# Nanobody design against YhcF, swap by swap

The target is YhcF, a GntR-family DNA-binding transcriptional regulator from the Bacteroidota/Chlorobiota group.

Target sequence: MKFDPNQPIYLQIAEHFCRQILSKELAGGARIPSVREVAALTEVNPNTAMRAYHHLQEQGIIEQQRGIGYFTTDNAYELVLEQQRREFLSSELPRFLEKLEQLGYTLEDLPALVSSQNLR

Starting nanobody, numbered sequentially along the chain: QVQLQESGGGLVQAGGSLRLSCAASGIRISAYSVAWYRQTPGKQRERIAIISIGGSIEYVDSVKGRFTISRDDAKNTMYLQMNSLIPEDTAVYYCNLSNKVLGIPEEFWGRGTQVTVSS

Modelled complex:
């Protein structure tokens, strides 16, 4: 797994989990690797992997089952989807629309712009 | 504790049918790819059928058209319907659950059930 050195590693680990959940490669009720296993595979400090797991747990995406390990929760997909939609609508979409307007485009221009991208 | 338990194996005459079941406890099969493997003495264990997490189904050529893999997530059980059996199908059959999380593979195996096809 490769990390962007300019962004917090624990958030990148958490984001990889969320991407697997959002793509439905990782369903609710799945056992996930231990903190130690993730730290070993990703070659990160165990505290960094633990921070990623605490982050996911605080959001209700994973839970610990005593003596067994960590599991994705039944509502993980819905929680991740809601979180990703909220972030998209509150920041990415406004930023995109602002840039579109700065470049002199309207929403009606999008189909043509999308078609032209295959030429570059 | 995760356990996979196969049932439905046994002795059957060529041309016959068997239905194998694999019941899981301590884990939900809905979160995994489910597969059947078989092994004959002196050979490596061979995956013969799989339902991937995304729902796609694949068979090896030697069983295609004769075997059908299925899953019942509500009963936490997977199945292998085996029709038109031939002596070459004689093997120990294993159920398997697999997943990959952050590039880390995880598998669970059953103990196996013997299927013997007599001519």
């Amino acid at each position: 797994m490769k990390f962007d050195p300019n962004q917090p590693i624990y958030l990148q680990i958490a984001e990889h989990f969320c991407r697997q959940i959002l793509s439905k490669e990782l369903a609710g009720g799945a056992r996930i690797p231990s903190v130690r296993e993730v730290a070993a595979l990703t070659e990160v400090n165990p505290n960094t992997a633990m921070r990623a797991y605490h982050h996911l747990q605080e959001q209700g995406i994973i839970e610990q089952q005593r003596g067994i390990g960590y599991f994705t929760t039944d509502n993980a997909y819905e929680l991740v989807l809601e979180q990703q939609r909220r972030e998209f609508l509150s920041s990415e979409l406004p930023r995109f629309l602002e840039k579109l307007e700065q470049l002199g485009y309207t929403l009606e221009d999008l189909p043509a712009l999308v078609s032209s991208q295959n030429l570059r | 504790q995760v356990q996979l338990q196969e049932s439905g194996g046994g002795l059957v005459q060529a041309g016959g049918s068997l239905r194998l079941s694999c019941a899981a406890s301590g884990i939900r099969i809905s979160a995994y790819s489910v597969a059947w493997y078989r092994q004959t003495p002196g050979k490596q264990r061979e995956r013969i059928a799989i339902i991937s997490i995304g729902g796609s189904i694949e068979y090896v050529d030697s069983v295609k058209g004769r075997f059908t893999i299925s899953r019942d997530d509500a009963k936490n059980t997977m199945y292998l319907q085996m029709n038109s059996l031939i002596p070459e199908d004689t093997a120990v059959y294993y159920c398997n659950l697999s997943n990959k999380v952050l590039g880390i593979p995880e598998e669970f195996w059953g103990r196996g059930t013997q299927v013997t096809v007599s001519s």

Every structure and every effect on binding here is a computer prediction, not a measurement.

## 1. Proline at position 31

The first swap is A to P at position 31, in the binder's CDR1, where alanine rests against target A30. Is this likely to make the binder stickier?

No, predicted binding is about the same. Proline adds contact with target A27, and elsewhere some packing is gained and some lost, perhaps an even trade. The starting design remains the incumbent, the best so far.

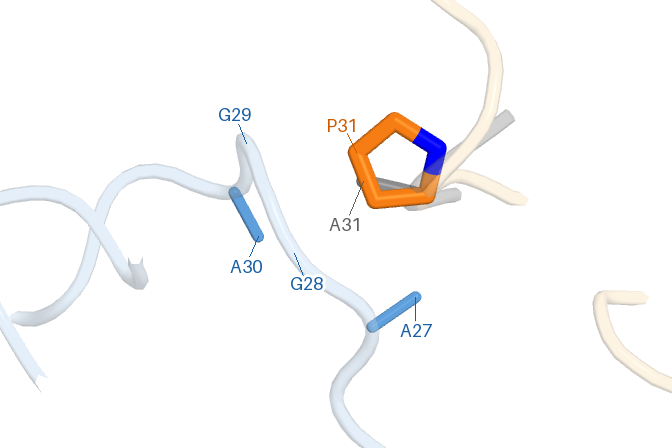
A to P at position 31 beside target A27 and A30, with the old side chain gray, the new one orange and target residues blue. Throughout, dashed lines are the polar contacts of just the one model drawn; some don't hold up in repeat predictions, and the text doesn't count them.

## 2. Leucine at position 99

Binder N99, in CDR3, only grazes target E25, L26 and A30. Would a colleague be right to expect weaker binding from N to L at position 99?

No, it is predicted to bind more strongly and becomes the incumbent. Leucine also brushes target R31, while binder E106 loses its packing there but keeps its salt bridge. Such faint contacts explain little, though a nonpolar side chain may sit more comfortably at this edge.

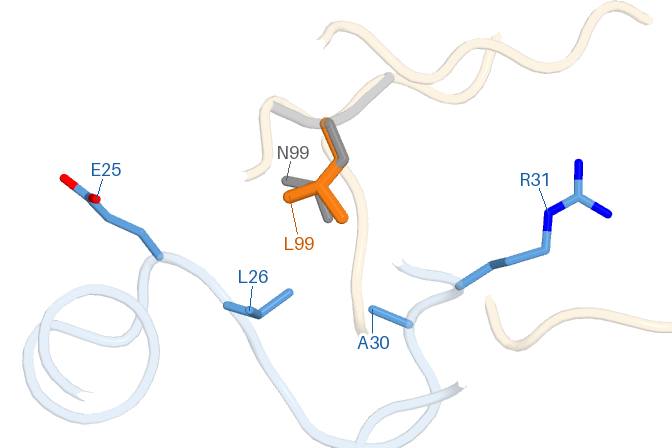
N to L at position 99, with target E25, L26, A30 and R31.

## 3. Serine at position 99

The binder's new L99 lightly touches target E25, L26, A30 and R31. Would ordering L to S at position 99 get us a better binder?

No, a worse one by prediction, so leucine stays. Serine makes no lasting contact with the target, probably because it is too short and polar to fill this spot.

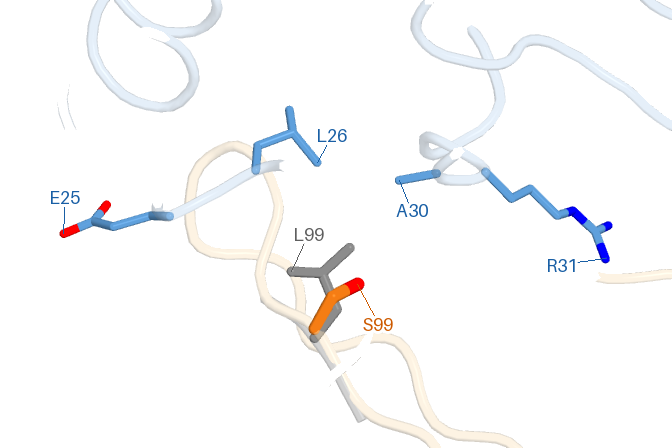
L to S at position 99, with target E25, L26, A30 and R31.

## 4. Tyrosine at position 30

Binder S30, in CDR1, has no consistent contact with the target. Is the effect of S to Y at position 30 on affinity positive, negative or null?

Roughly null, as computed, and the incumbent stands. The ring does settle against target A27, but covering so small a side chain may be worth little.

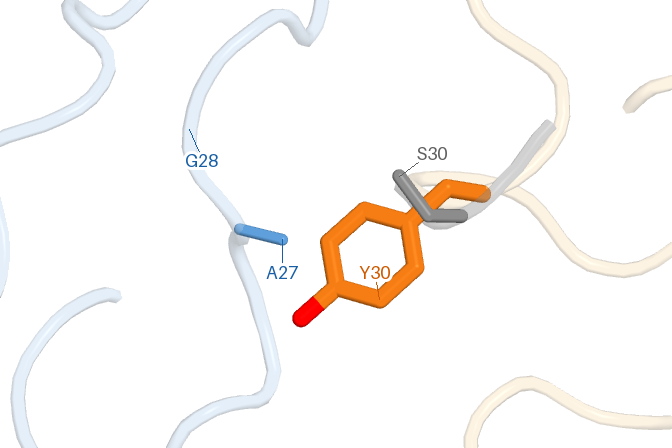
S to Y at position 30, near target A27 and G28.

## 5. Histidine at position 28

In CDR1, binder R28 forms a salt bridge with D74 on a target loop. Is R to H at position 28 likely to tighten the grip?

No, the predicted grip is weaker, and arginine stays. Histidine finds no stable partner. Being shorter and mostly neutral, it presumably lacks the reach and charge to pair with the aspartate.

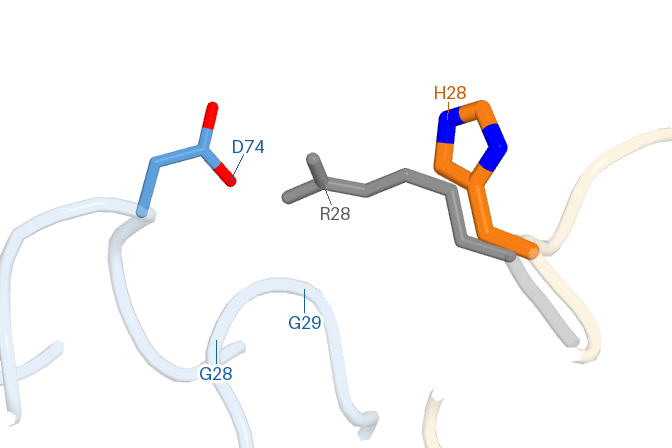
R to H at position 28, with target G28, G29 and D74.

## 6. Phenylalanine at position 102

Binder L102, in CDR3, nestles against target M1, H16, F17 and V38, and its backbone hydrogen-bonds to target Q20. Suppose a colleague thinks L to F at position 102 weakens binding. Do the predictions agree?

No, they favor the variant, which becomes the incumbent. Phenylalanine keeps those contacts and extends to target I13, L41 and T42, although binder I104 loses touch with target V38. The larger ring likely fills this mostly hydrophobic pocket between helices more completely.

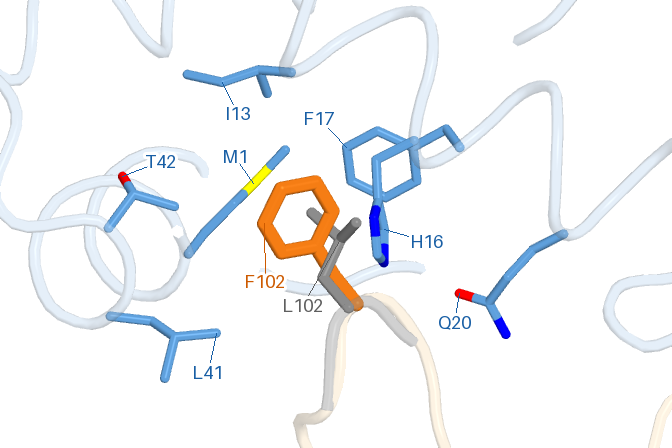
L to F at position 102, among target M1, I13, H16, F17, Q20, L41 and T42.

## 7. Alanine at position 28

This step returns to binder R28 and its salt bridge with target D74. Would R to A at position 28 be an upgrade?

No, predicted binding is far worse, and the swap is dropped. Alanine merely skims target G29. A methyl group offers the aspartate nothing, so the missing charge pair is the likely cause.

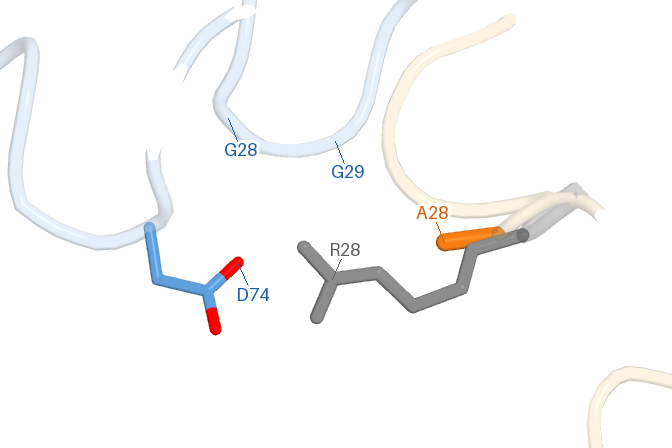
R to A at position 28, with target G28, G29 and D74.

## 8. Tryptophan at position 32

Binder Y32, in CDR1, lies against target A30 and hydrogen-bonds to the backbone of target R31. Does Y to W at position 32 raise affinity, lower it or leave it alone?

It sharply lowers predicted affinity, so tyrosine stays. The variant cannot be placed reliably on the target, leaving no contacts to read. Tryptophan is bulkier and has no hydroxyl, and either difference could spoil a close fit against the target's backbone.

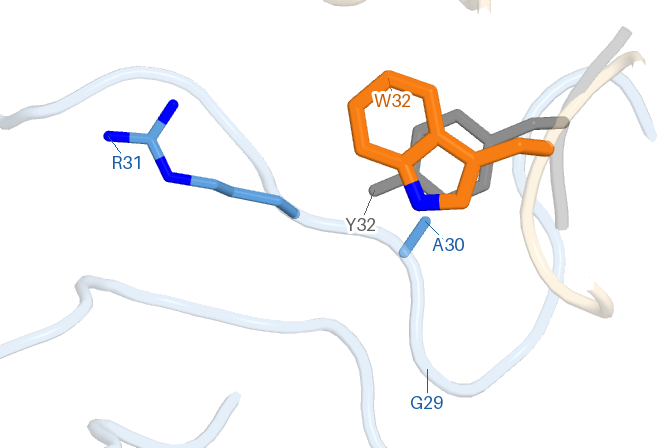
Y to W at position 32, beside target G29, A30 and R31.

## 9. Tyrosine at position 28

The incumbent still pairs its R28 with target D74. Is R to Y at position 28 likely to make it stickier?

No, likely far less sticky, and the incumbent holds. Tyrosine makes no persistent contact, and binder F108 slips off target R31. As with histidine and alanine, the loss suggests that this position needs positive charge at the end of a long side chain.

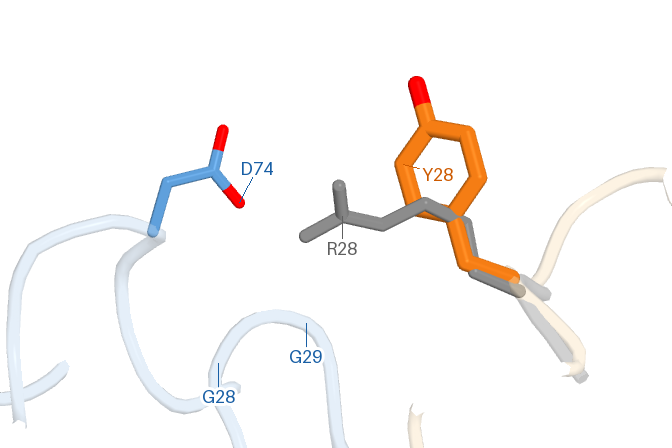
R to Y at position 28, with target G28, G29 and D74.

## 10. Positions 99 to 102

This step combines L to Q at position 99, K to R at position 100, V to L at position 101 and F to I at position 102. In the incumbent, L99 grazes the target, K100's backbone hydrogen-bonds to target Q20, V101 sits against target F17, L26, I32 and P33, and F102 fills the helical pocket. Is a skeptical colleague right to expect poorer binding?

Yes, the prediction is much poorer, and none of the swaps is kept. No trustworthy pose emerges. Reshaping the hydrophobic heart of CDR3 may be responsible, but no single swap can be blamed.

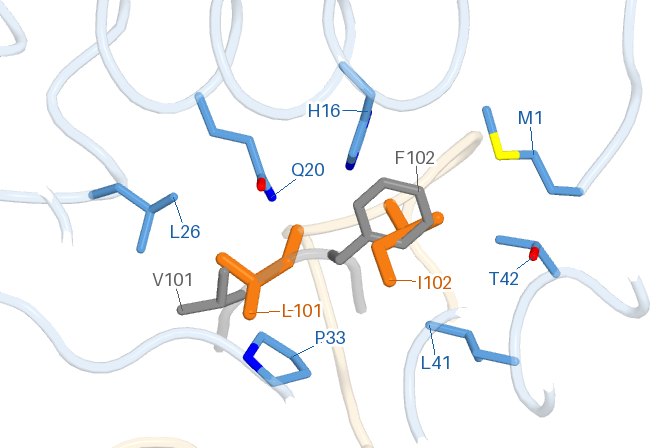
F to I at position 102 and V to L at position 101, with target H16, Q20, L26, P33 and L41.

## 11. Lysine at position 106

Binder E106, in CDR3, forms a salt bridge with target R31. Would ordering E to K at position 106 give a better binder?

No, a far worse one is predicted, so glutamate stays. Lysine makes its own salt bridge with target E37, but the original bridge is gone and binder F108 no longer leans on target R31. Salt bridges are apparently not interchangeable here, perhaps because the original also holds that arginine in place for packing.

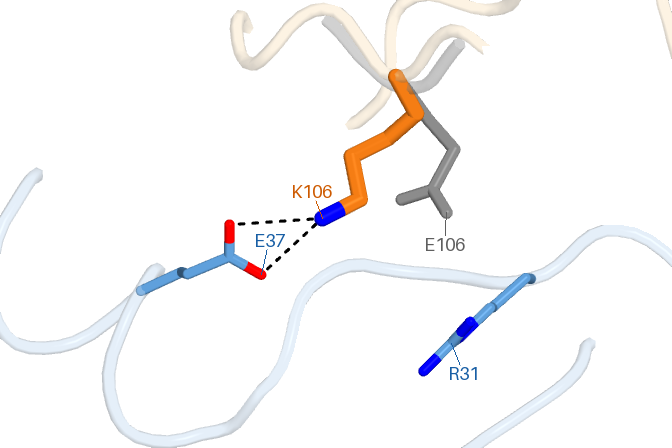
E to K at position 106, with target R31 and E37.

## 12. Positions 28, 32, 99 and 102

The swaps are R to Q at position 28, Y to G at position 32, L to I at position 99 and F to L at position 102. The outgoing residues respectively pair with target D74, bond to the backbone of target R31, graze the region around target L26 and fill the helical pocket. Is the combined effect on affinity positive, negative or null?

Strongly negative in the prediction, with no dependable pose, and the incumbent is unchanged. Earlier steps favor R28, Y32 and F102 over the alternatives tried, so several losses may be adding up.

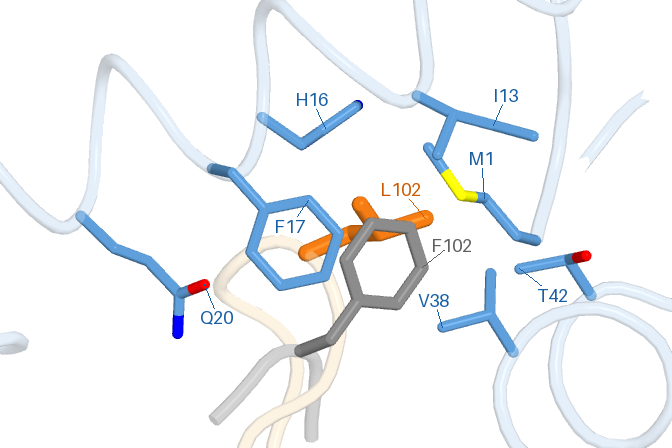
F to L at position 102, with target I13, H16, F17, Q20, V38 and T42.

## 13. Glycine at position 106

Binder E106 remains paired with target R31. Is E to G at position 106 likely to strengthen binding?

No, predicted binding is far weaker, with no convincing placement, and the swap is discarded. Glycine removes the charge and may also loosen the loop. Together with the lysine result, this points to the acid itself being valuable.

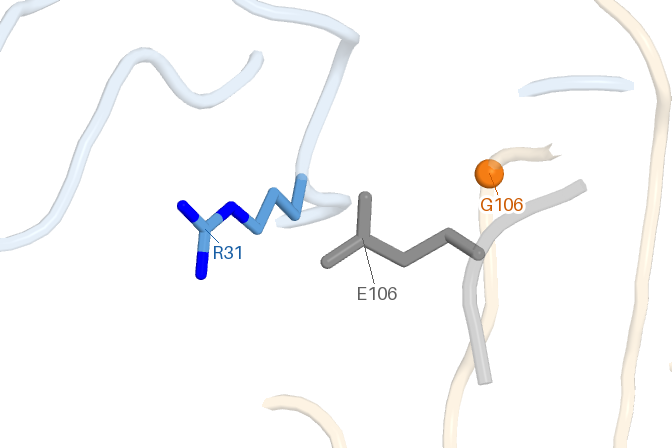
E to G at position 106, next to target R31.

## 14. Positions 28, 100, 101 and 106

Here we have R to K at position 28, K to Y at position 100, V to Q at position 101 and E to Y at position 106. The old residues supply the salt bridges to target D74 and R31, a backbone bond to target Q20 and the packing around target F17 and I32. If a colleague bets on weaker binding, is the bet sound?

Yes, binding is predicted to be far weaker, and the incumbent stays. The pose is too uncertain to inspect. Losing the acid and putting polar glutamine on a hydrophobic patch are plausible causes, but whether lysine alone could replace R28 remains open.

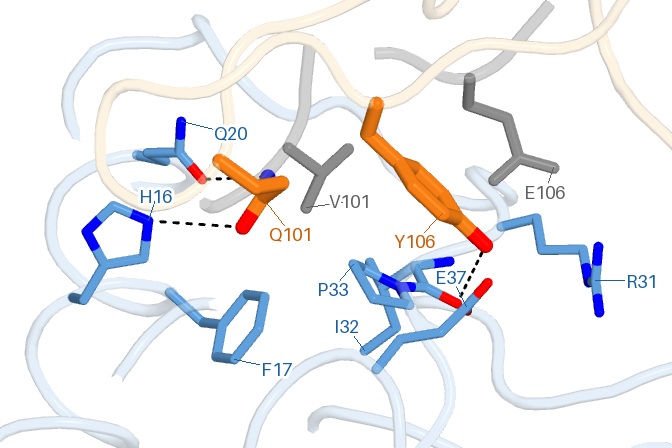
V to Q at position 101 and E to Y at position 106, with target F17, R31, I32, P33 and E37.

## 15. Positions 31, 99, 100 and 108

This step makes A to P at position 31, L to V at position 99, K to L at position 100 and, in CDR3, F to W at position 108. Beforehand, binder A31 touches target A30, L99 grazes target E25, L26 and A30, K100's backbone bonds to target Q20, and F108 rests on target R31. Would ordering this set give a better binder?

Yes, a better one by prediction, and the whole set enters the incumbent. Binder P31 spans target A27, G29 and A30, while W108 keeps target R31 and reaches I68 on a strand. Binder V99 still makes only light contact, L100 preserves the backbone bond, and E106 gains packing on target I32 and P33. Broader packing may explain the gain, but no swap can claim it, and proline alone made little difference in step 1.

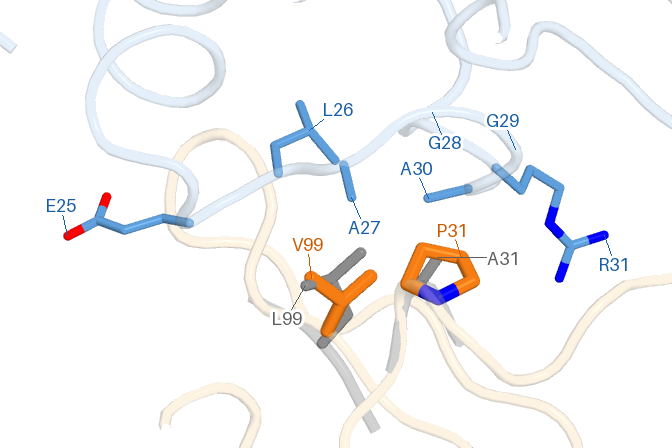
A to P at position 31 and L to V at position 99, along target E25 to R31.

## 16. Phenylalanine at position 104

Binder I104, in CDR3, sits against target P33, E37 and L41. Which way, if any, does I to F at position 104 move affinity?

Down, as modelled, so isoleucine stays. The ring touches the same residues, but binder F102 loses contact with target V38 and L41. The extra bulk seems to disturb its neighbor's seat in the pocket.

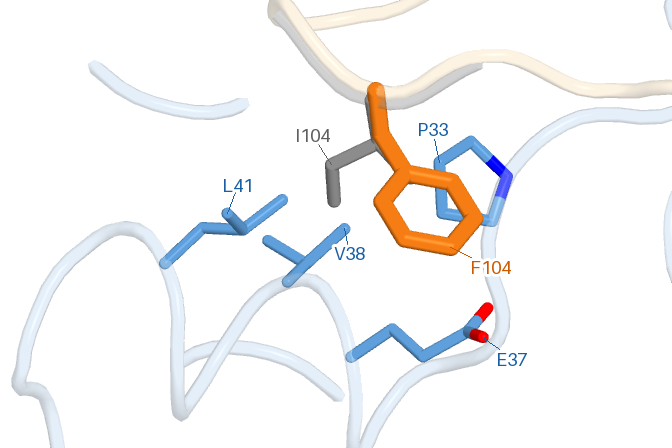
I to F at position 104, with target P33, E37, V38 and L41.

## 17. Phenylalanine at position 31

Binder P31 lies along the target loop at A27, G29 and A30. Is P to F at position 31 likely to make the binder stickier?

No, likely much less sticky, and proline is retained. No reliable pose is found. Alanine and proline both fit here, so a large ring may simply lack room.

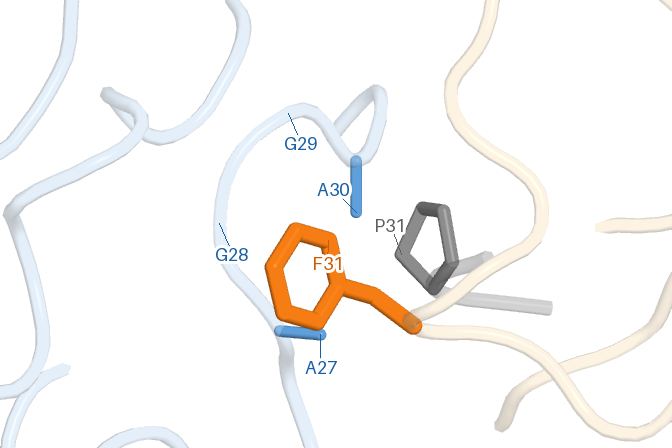
P to F at position 31, beside target A27, G28, G29 and A30.

## 18. Aspartate at position 102

Binder F102 contacts target M1, I13, H16, F17, V38, L41 and T42, with a backbone bond to target Q20. Would a colleague be right that F to D at position 102 weakens binding?

Yes, by a wide predicted margin, so phenylalanine stays. The variant has no credible pose of its own. Aspartate would give up the ring's packing and bury a charge among largely nonpolar groups, which is usually costly.

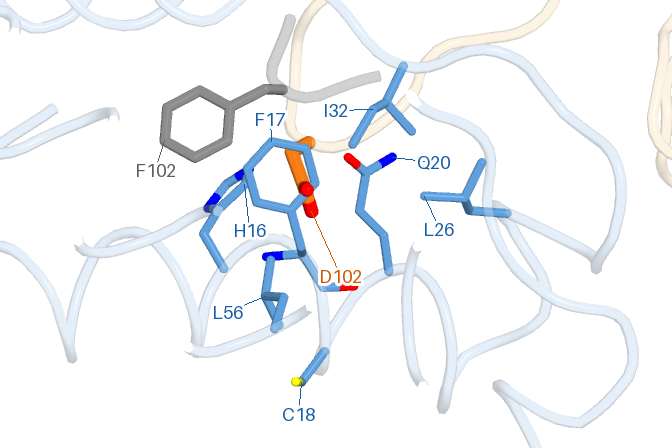
F to D at position 102, laid onto the earlier design's pose, with target H16, F17, Q20, L26 and I32.

## 19. Glutamate at position 31

Binder P31 still rests on target A27, G29 and A30. Would ordering P to E at position 31 improve on the incumbent?

No, the predicted binder is far worse, with no well-defined pose, and the swap is left out. Glutamate is long and charged, and these small target residues offer it no opposite charge. Like phenylalanine, it suggests a spot suited to compact side chains.

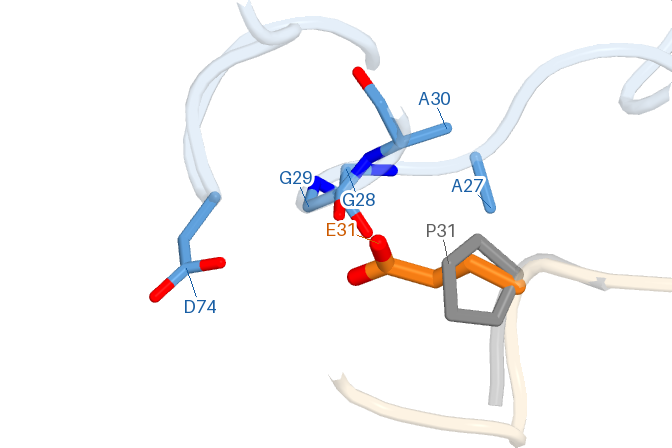
P to E at position 31, laid onto the earlier design's pose, with target A27 to A30 and D74.

## What this target wants

The best design comes from step 15. It differs from the start by P31, V99, L100, F102 and W108, has a confidently modelled interface and is predicted to bind far better.

Final sequence: QVQLQESGGGLVQAGGSLRLSCAASGIRISPYSVAWYRQTPGKQRERIAIISIGGSIEYVDSVKGRFTISRDDAKNTMYLQMNSLIPEDTAVYYCNLSVLVFGIPEEWWGRGTQVTVSS

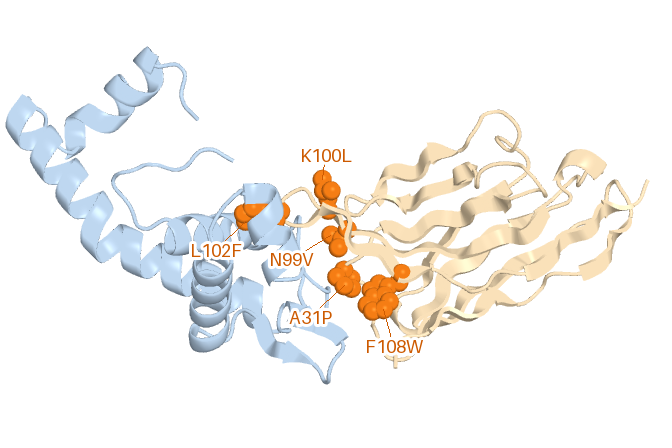
The final complex, with the target pale blue, the binder pale orange and side chains that differ from the start as orange spheres.

The predictions favor a hydrophobic CDR3 core: binder F102 in the helical pocket, V101 against target F17, L26, I32 and P33, and I104 alongside. Binder positions 100 and 102 hold target Q20 through their backbones.

Around that core, they favor two salt bridges, binder R28 to target D74 and binder E106 to target R31, even though the latter glutamate lies near the like-charged target E37. They also favor tyrosine at binder position 32, a compact residue at 31 and a nonpolar one at 99. Binder W108 covers target R31 and I68, and binder I27 meets target F71, though neither is tested alone.

They disfavor breaking either salt bridge, adding charge at binder positions 31 or 102, shrinking 99 to serine, and placing bulkier rings at 31, 32 or 104.